Student: The target is the co-chaperone DjlA N-terminal domain-containing protein from Myxococcia: MDVANKLAVCKVVAQAILSDAEITDEERAFLDKLMERYQLDPAQRREVLRRNVGDDPAELVRGIDDPGARETTLRELARAVATDGVLAAAEEQLLARVADALGIPREKVEDLIADAVLES

The starting nanobody, numbered sequentially along its chain, is: EVQLVESGGGLVQPGGSLRLSCAASGYTVSDLAVGWYRQAPGKGREFVAAILFTDPTNYADSVKGRFTISRDNSKNTVYLQMNSLRAEDTAVYYCAAVPRSELGYAYWGQGTQVTVSS

Backbone model:
Amino acid sequence: MDVANKLAVCKVVAQAILSDAEITDEERAFLDKLMERYQLDPAQRREVLRRNVGDDPAELVRGIDDPGARETTLRELARAVATDGVLAAAEEQLLARVADALGIPREKVEDLIADAVLES
Amino acid sequence: EVQLVESGGGLVQPGGSLRLSCAASGYTVSDLAVGWYRQAPGKGREFVAAILFTDPTNYADSVKGRFTISRDNSKNTVYLQMNSLRAEDTAVYYCAAVPRSELGYAYWGQGTQVTVSS
């Protein structure tokens, strides 16, 4: 996956956790680890973290055209918001809106969410 | 409410085989995503295998090629076929399930002991 798509994935995850009513240490650590895994440099990390709190993560996904990056975005988002085997209803609804914007079929979304809950 | 009961554990020699069962009640297994986990004494719980709603299967690297997860809708049961067993496979094995109607929550079984010893 190229750097533009890696940045896009990280931006959607960052927007979702920063738009949440409560950001947790676990959510922030997940984002930091994701940026490290993608080998983002300090300027790229600042770009990821530059989020307007009122913006909608589902609007950011329009710039992601690559089908692999679209699925990766939803997978990483589900992993970021699932904690201790639990996904709150608000996060489930957020995932559904992002999946619609990404054009990911409902049955695939269900698999990704269940996989994230089982992994956490 | 989903209830899960594991069975099929026991004592087996290295190189042997066992089939674990995760029998579901209160919900149709075709609408469950199911995972198998194991926990050896003094260690953390370890993912083993999963079968998702639309048929993808996932395996831990340590069991790939030796273990197979499958679903039997007629018996409302998920199986873990374990072949070529080794001492390091000794653990309590648990199944967990996420219902399609309740994606944010996993239900857990009670566990079944697998012991691989000469």

Tutor: All structures and binding outcomes here are computed, and none is measured.

Student: What does L52G+L103D do to the nanobody? Its CDR2 Leu52 rests against the target's Asp111 and Asp115, and its CDR3 Leu103 against Glu110 and Ile113.

Tutor: Predicted binding is much weaker, with no reliable complex. Both positions lose hydrophobic bulk, and the new aspartate may repel the target's Glu110.

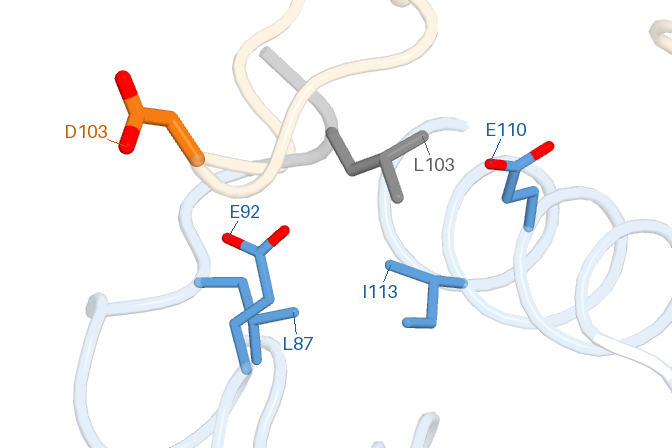
L103D on the earlier pose near Glu110 and Ile113, with old side chains gray, new ones orange and target residues blue. Only one of the repeated predictions is pictured each time, with dashes for its possible hydrogen bonds; the text goes by what most predictions agree on, which may be fewer bonds.

Student: And A33R+G104F? CDR1 Ala33 grazes the target's Ala114 and Leu118, while Gly104 shares a backbone hydrogen bond with target Leu87.

Tutor: It scores far below the start and has no dependable placement. Either large side chain could crowd the interface.

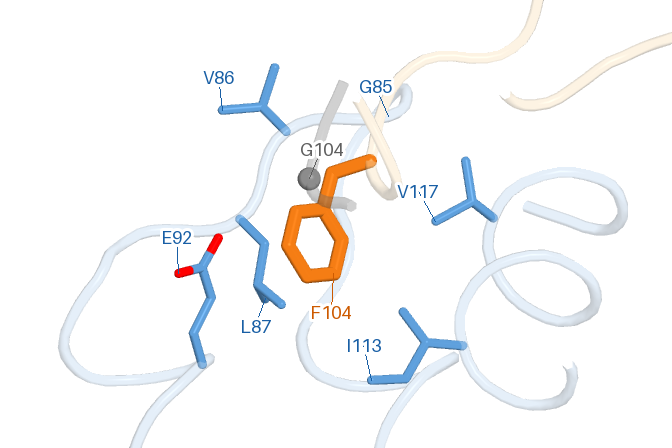
G104F near target Val86, Leu87 and Val117.

Student: What about A33W+F53N+T54Q? In CDR2, Phe53 lies against the target's Glu110, Asp111 and Ala114, and both it and Thr54 hydrogen-bond to Asp111.

Tutor: This design is predicted to bind far more weakly, with an uncertain pose. Crowding at 33 or a disturbed grip on Asp111 could be responsible.

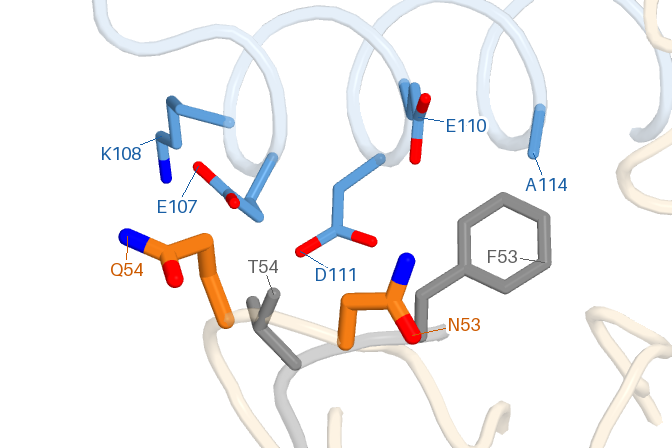
F53N+T54Q near target Glu110, Asp111 and Ala114.

Student: Next is F53Y+P56D+A106D. Pro56 touches the target's Asp111, and CDR3 Ala106 brushes its Gly85 and Val117.

Tutor: The set is predicted to be harmless but no improvement, so the start remains the working design. Asp56 forms a salt bridge with target Lys108 but sits near the like-charged Asp111. Asp106 meets target Val117, while Gly104 loses its backbone bond. Gains and losses may cancel.

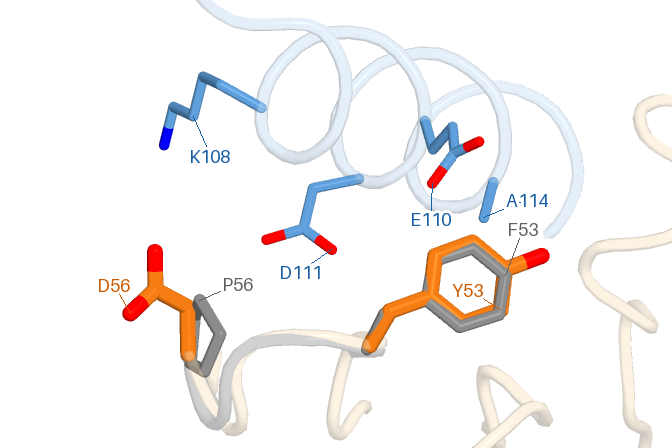
F53Y+P56D near target Lys108 and Asp111.

Student: How does L52S+T54S+L103I fare? It shrinks two residues facing target Asp111 and reshapes the leucine against Ile113.

Tutor: It scores below the working design. Ile103 adds contact with target Ala114, but Ser52 no longer reaches Asp115, and Ser54 loses the backbone bond to Asp111. A looser CDR2 probably outweighs the gain.

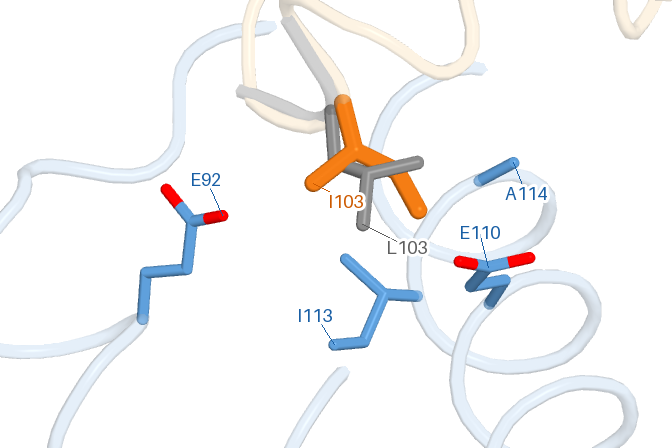
L103I near target Ile113 and Ala114.

Student: And P56I+A106N, replacing the proline on target Asp111 and the alanine near Gly85 and Val117?

Tutor: The pair is predicted to be helpful and becomes the working design. Asn106 sits against target Val117, while Ile56 only skims Asp111. Fuller contact at 106 may help, though neither substitution is isolated.

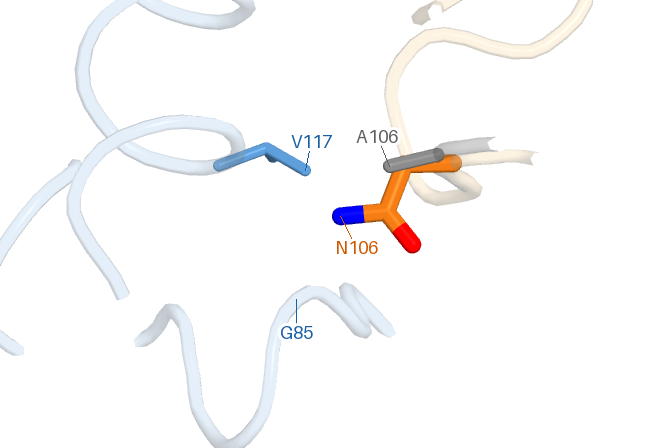
A106N near target Gly85 and Val117.

Student: What of D55G+L103Y+G104D? Asp55 has no lasting target contact, Leu103 touches the target's Glu110 and Ile113, and Gly104 bonds to its Leu87.

Tutor: Predicted binding is stronger, and all three carry forward. Tyr103 takes over the backbone bond to target Leu87 and spreads across Leu87, Glu92, Ile113 and Ala114. Asp104 makes only glancing contact, and Asn106 now hydrogen-bonds to the target's Gly85 backbone. The ring plausibly fills this partly hydrophobic patch better, but the credit belongs to the set.

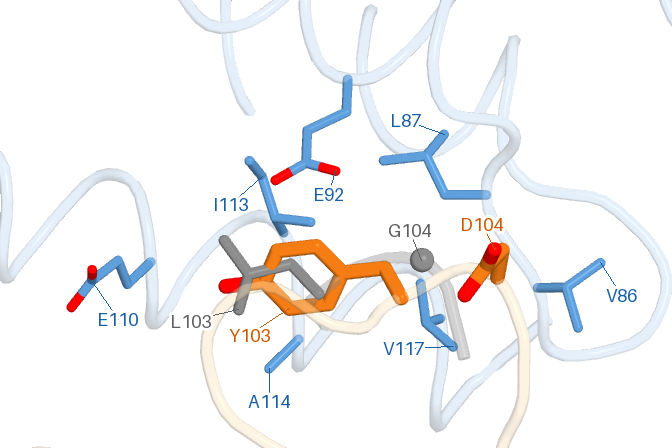
L103Y+G104D near target Leu87, Glu92 and Ile113.

Student: Then T28A+L52K? CDR1 Thr28 makes no steady contact, and Leu52 lies on the target's Asp111 and Asp115.

Tutor: This one is predicted to bind more weakly. Lys52 gains a salt bridge to target Asp115, while Tyr103 loses touch with Ala114. The contacts don't readily explain the decline.

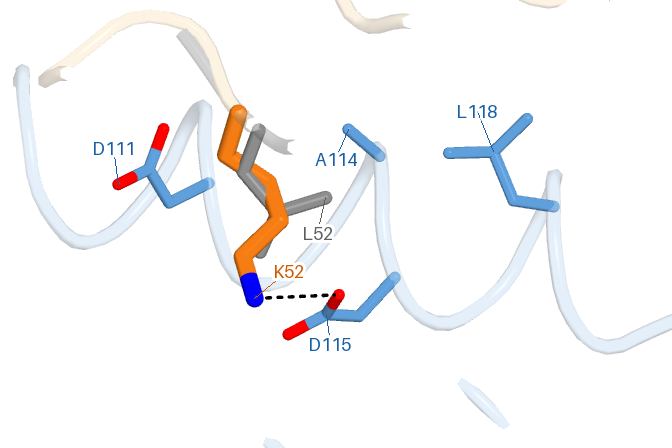
L52K near target Asp111 and Asp115.

Student: What happens with L52H+T54N+Y103N? Leu52 and Thr54 hold target Asp111, and Tyr103 covers the patch around Leu87.

Tutor: It scores far below the working design, without a trustworthy pose. Both loops change at their contact points, and asparagine probably cannot cover what the ring did.

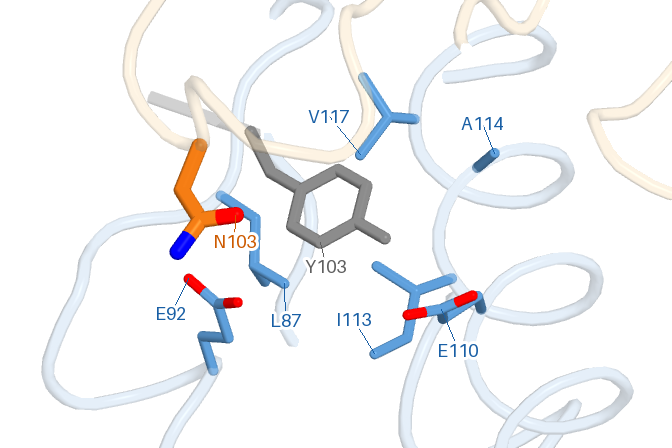
Y103N on the earlier pose near target Leu87 and Ile113.

Student: And L52I+D104S? Leu52 spans the two target aspartates, and Asp104 brushes target Val86 and Leu87.

Tutor: The pair is predicted to be very harmful. Ser104 hydrogen-bonds to the Leu87 backbone, but Ile52 loses Asp115, and both Phe53 and Thr54 lose their backbone bonds to Asp111. Isoleucine's branching near the backbone may displace CDR2.

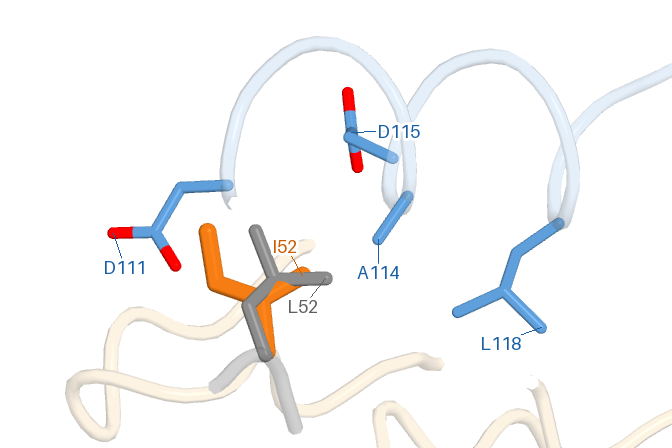
L52I near target Asp111 and Asp115.

Student: What about G35L+Y103F? CDR1 Gly35 just reaches the target's Leu118, and Tyr103 lies on its Leu87, Glu92, Ile113 and Ala114.

Tutor: Predicted binding is far weaker, and no clear complex emerges. Phenylalanine keeps the ring, so I suspect crowding at 35, though the missing hydroxyl could matter.

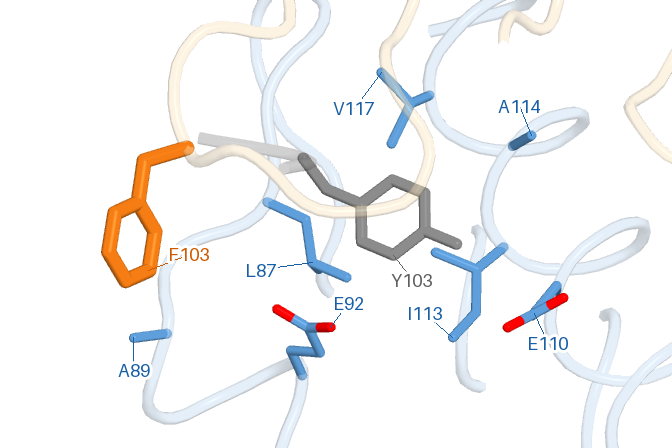
Y103F on the earlier pose near target Leu87, Glu92 and Ile113.

Student: How about L52V+I56G+D104G? Besides Leu52 on the aspartates, it replaces light contacts with the target's Asp111, Val86 and Leu87.

Tutor: It scores below the working design. Val52 keeps both aspartates, but Gly56 loses contact, and Tyr103 loses its backbone bond to Leu87. The nanobody's Asn58 trades target Asp115 for Glu119. The added glycines may loosen both loops.

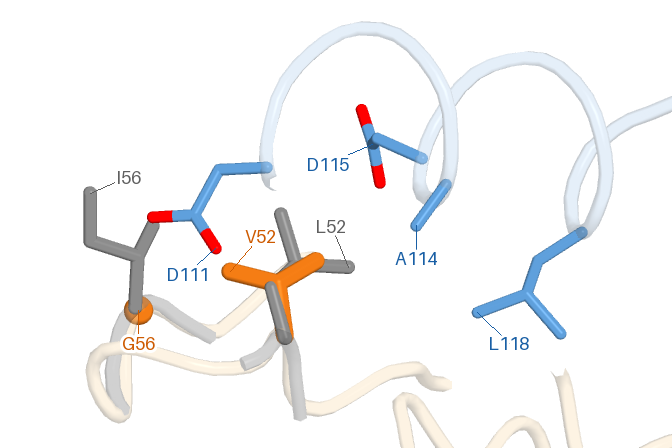
L52V+I56G near target Asp111 and Asp115.

Student: Next, G35P+F53Y+N106L? Gly35 is near target Leu118, Phe53 rests on Glu110 and Ala114, and Asn106 bonds to Gly85.

Tutor: It is predicted to bind much more weakly, with no settled pose. Tyr53 appeared in a harmless set earlier, so suspicion falls on proline distorting the strand at 35, or on leucine lacking Asn106's hydrogen-bonding group.

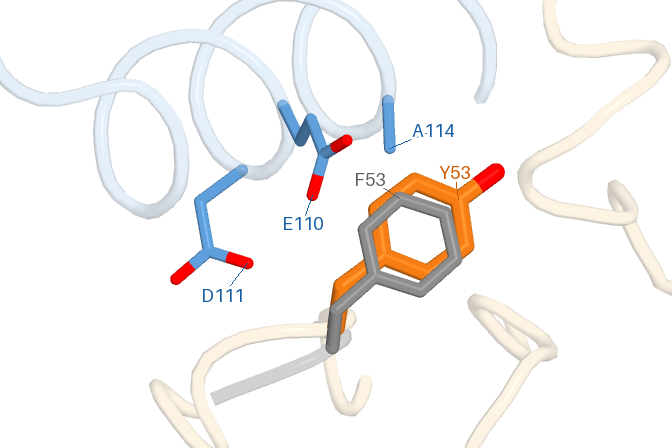
F53Y on the earlier pose near target Glu110, Asp111 and Ala114.

Student: And T54N+N58Y? Thr54 touches target Glu107 and bonds to Asp111, while Asn58 in CDR2 bonds to target Asp115.

Tutor: These are predicted to be very harmful, leaving the placement uncertain. Both small polar residues grow, which may spoil their hydrogen-bond geometry.

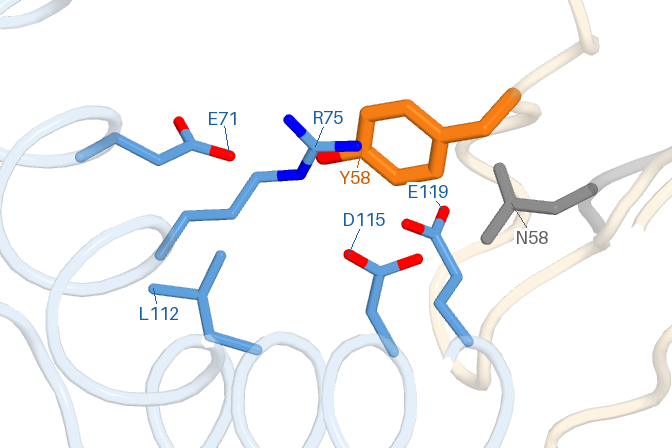
N58Y near target Asp115 and Glu119.

Student: What does S101D+Y103P+N106A do? CDR3 Ser101 skims the target's Glu92 and Glu110, while Tyr103 and Asn106 bond to its Leu87 and Gly85.

Tutor: The design scores far below the working one. The pose shifts, both bonds disappear, and Pro103 and Ala106 only graze the target. Proline lacks a ring of tyrosine's reach and a backbone NH, and Asp101, now out of contact, may be repelled by the glutamates.

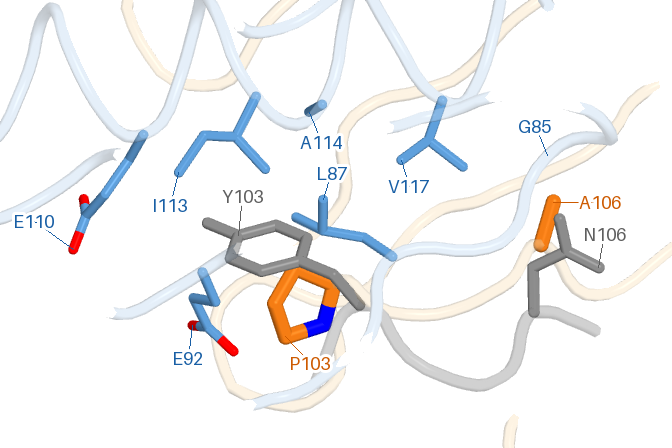
Y103P+N106A near target Gly85, Leu87 and Ile113.

Student: What about A50L+L52K? CDR2 Ala50 hardly reaches the target's Leu118, and Leu52 lies on Asp111 and Asp115.

Tutor: It is predicted to bind more tightly and becomes the working design. Leu50 nestles against Leu118. Lys52 touches target Asp111 and Ala114 and forms a salt bridge with Asp115, and Asn58 gains a bond to Glu119. Since L52K scored lower alongside T28A, the new hydrophobic contact at 50 probably matters, alone or together with the lysine.

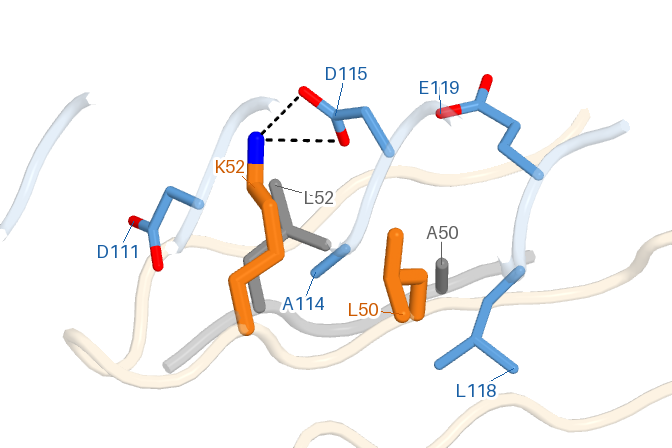
A50L+L52K near target Asp115 and Leu118.

Student: And G35R+T54S+D104E? Gly35 borders target Leu118, Thr54 holds Asp111, and Asp104 now shares a backbone bond with Leu87.

Tutor: Predicted binding is much weaker, without a credible pose. Every replacement of Gly35 so far has gone this way, suggesting little room there, although other substitutions always came along.

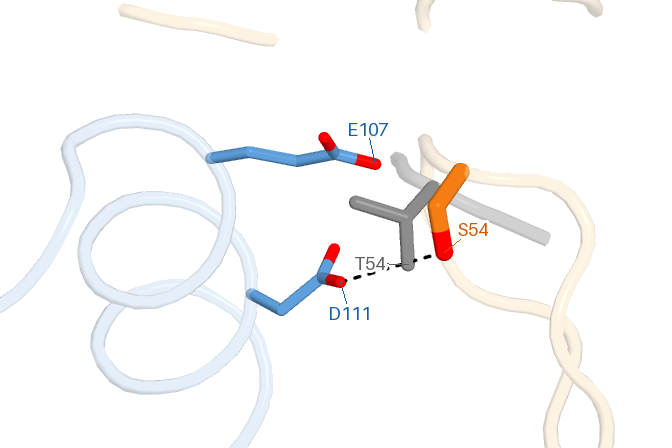
T54S near target Glu107 and Asp111.

Student: How does F53H+D104Y fare? Phe53 covers the target's Glu110 and Ala114, and Asp104 bonds to its Leu87.

Tutor: It scores far below the working design and finds no reliable placement. Histidine offers less hydrophobic surface, and an aromatic at 104 may not fit beside the target's loop, echoing G104F.

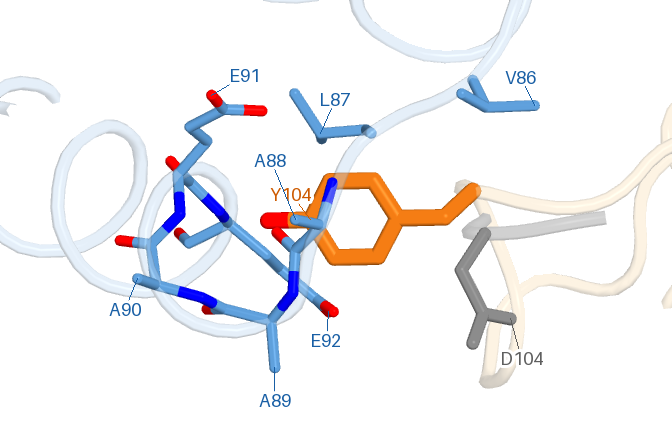
D104Y on the earlier pose near target Val86, Leu87 and Ala88.

Student: And A33G+K52S? Ala33 lightly contacts target Ala114 and Leu118, and Lys52 pairs with Asp115.

Tutor: The pair is predicted to bind far more weakly. Ser52 hydrogen-bonds to Asp111 but gives up the salt bridge and Ala114. Gly33 also loses Ala114, and framework Phe47 leaves target Glu119. The shorter residues probably leave the interface underfilled.

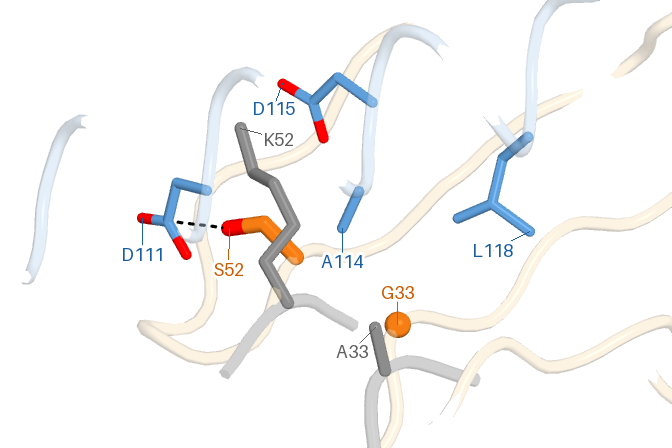
A33G+K52S near target Ala114, Asp115 and Leu118.

Student: Which design is best overall?

Tutor: The one carrying A50L+L52K+D55G+P56I+L103Y+G104D+A106N, which scores far above the start and has a confidently modelled interface: EVQLVESGGGLVQPGGSLRLSCAASGYTVSDLAVGWYRQAPGKGREFVALIKFTGITNYADSVKGRFTISRDNSKNTVYLQMNSLRAEDTAVYYCAAVPRSEYDYNYWGQGTQVTVSS

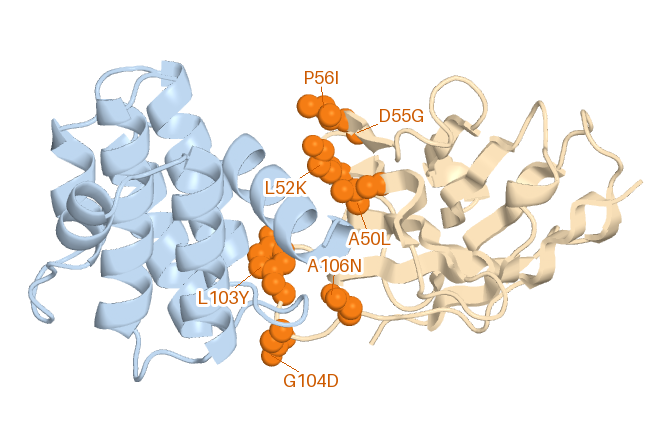
The final complex, with the target pale blue, the nanobody pale orange and changed side chains as orange spheres.

Student: So what does this target want from a binder?

Tutor: The predictions favor polar partners for the acidic residues on its helix. The nanobody's Phe53 and Thr54 hydrogen-bond to target Asp111, Asn58 bonds to Asp115 and Glu119, and Arg100 pairs with Glu110. Position 52 suits a long side chain, either leucine or, alongside Leu50, lysine.

They also favor hydrophobic cover for the target's Val117 and Leu118, supplied by Val98, Leu50 and framework Tyr37, which also bonds to the Leu118 backbone. In CDR3, they favor Tyr103 across target Leu87, Glu92 and Ile113, with positions 103, 104 and 106 hydrogen-bonding to the target's backbone at Leu87 and Gly85.

Though these lessons come from combined substitutions, the predictions argue against bulk at 33 or 35, aromatics at 104, short or beta-branched residues at 52, and replacing Thr54 or Tyr103.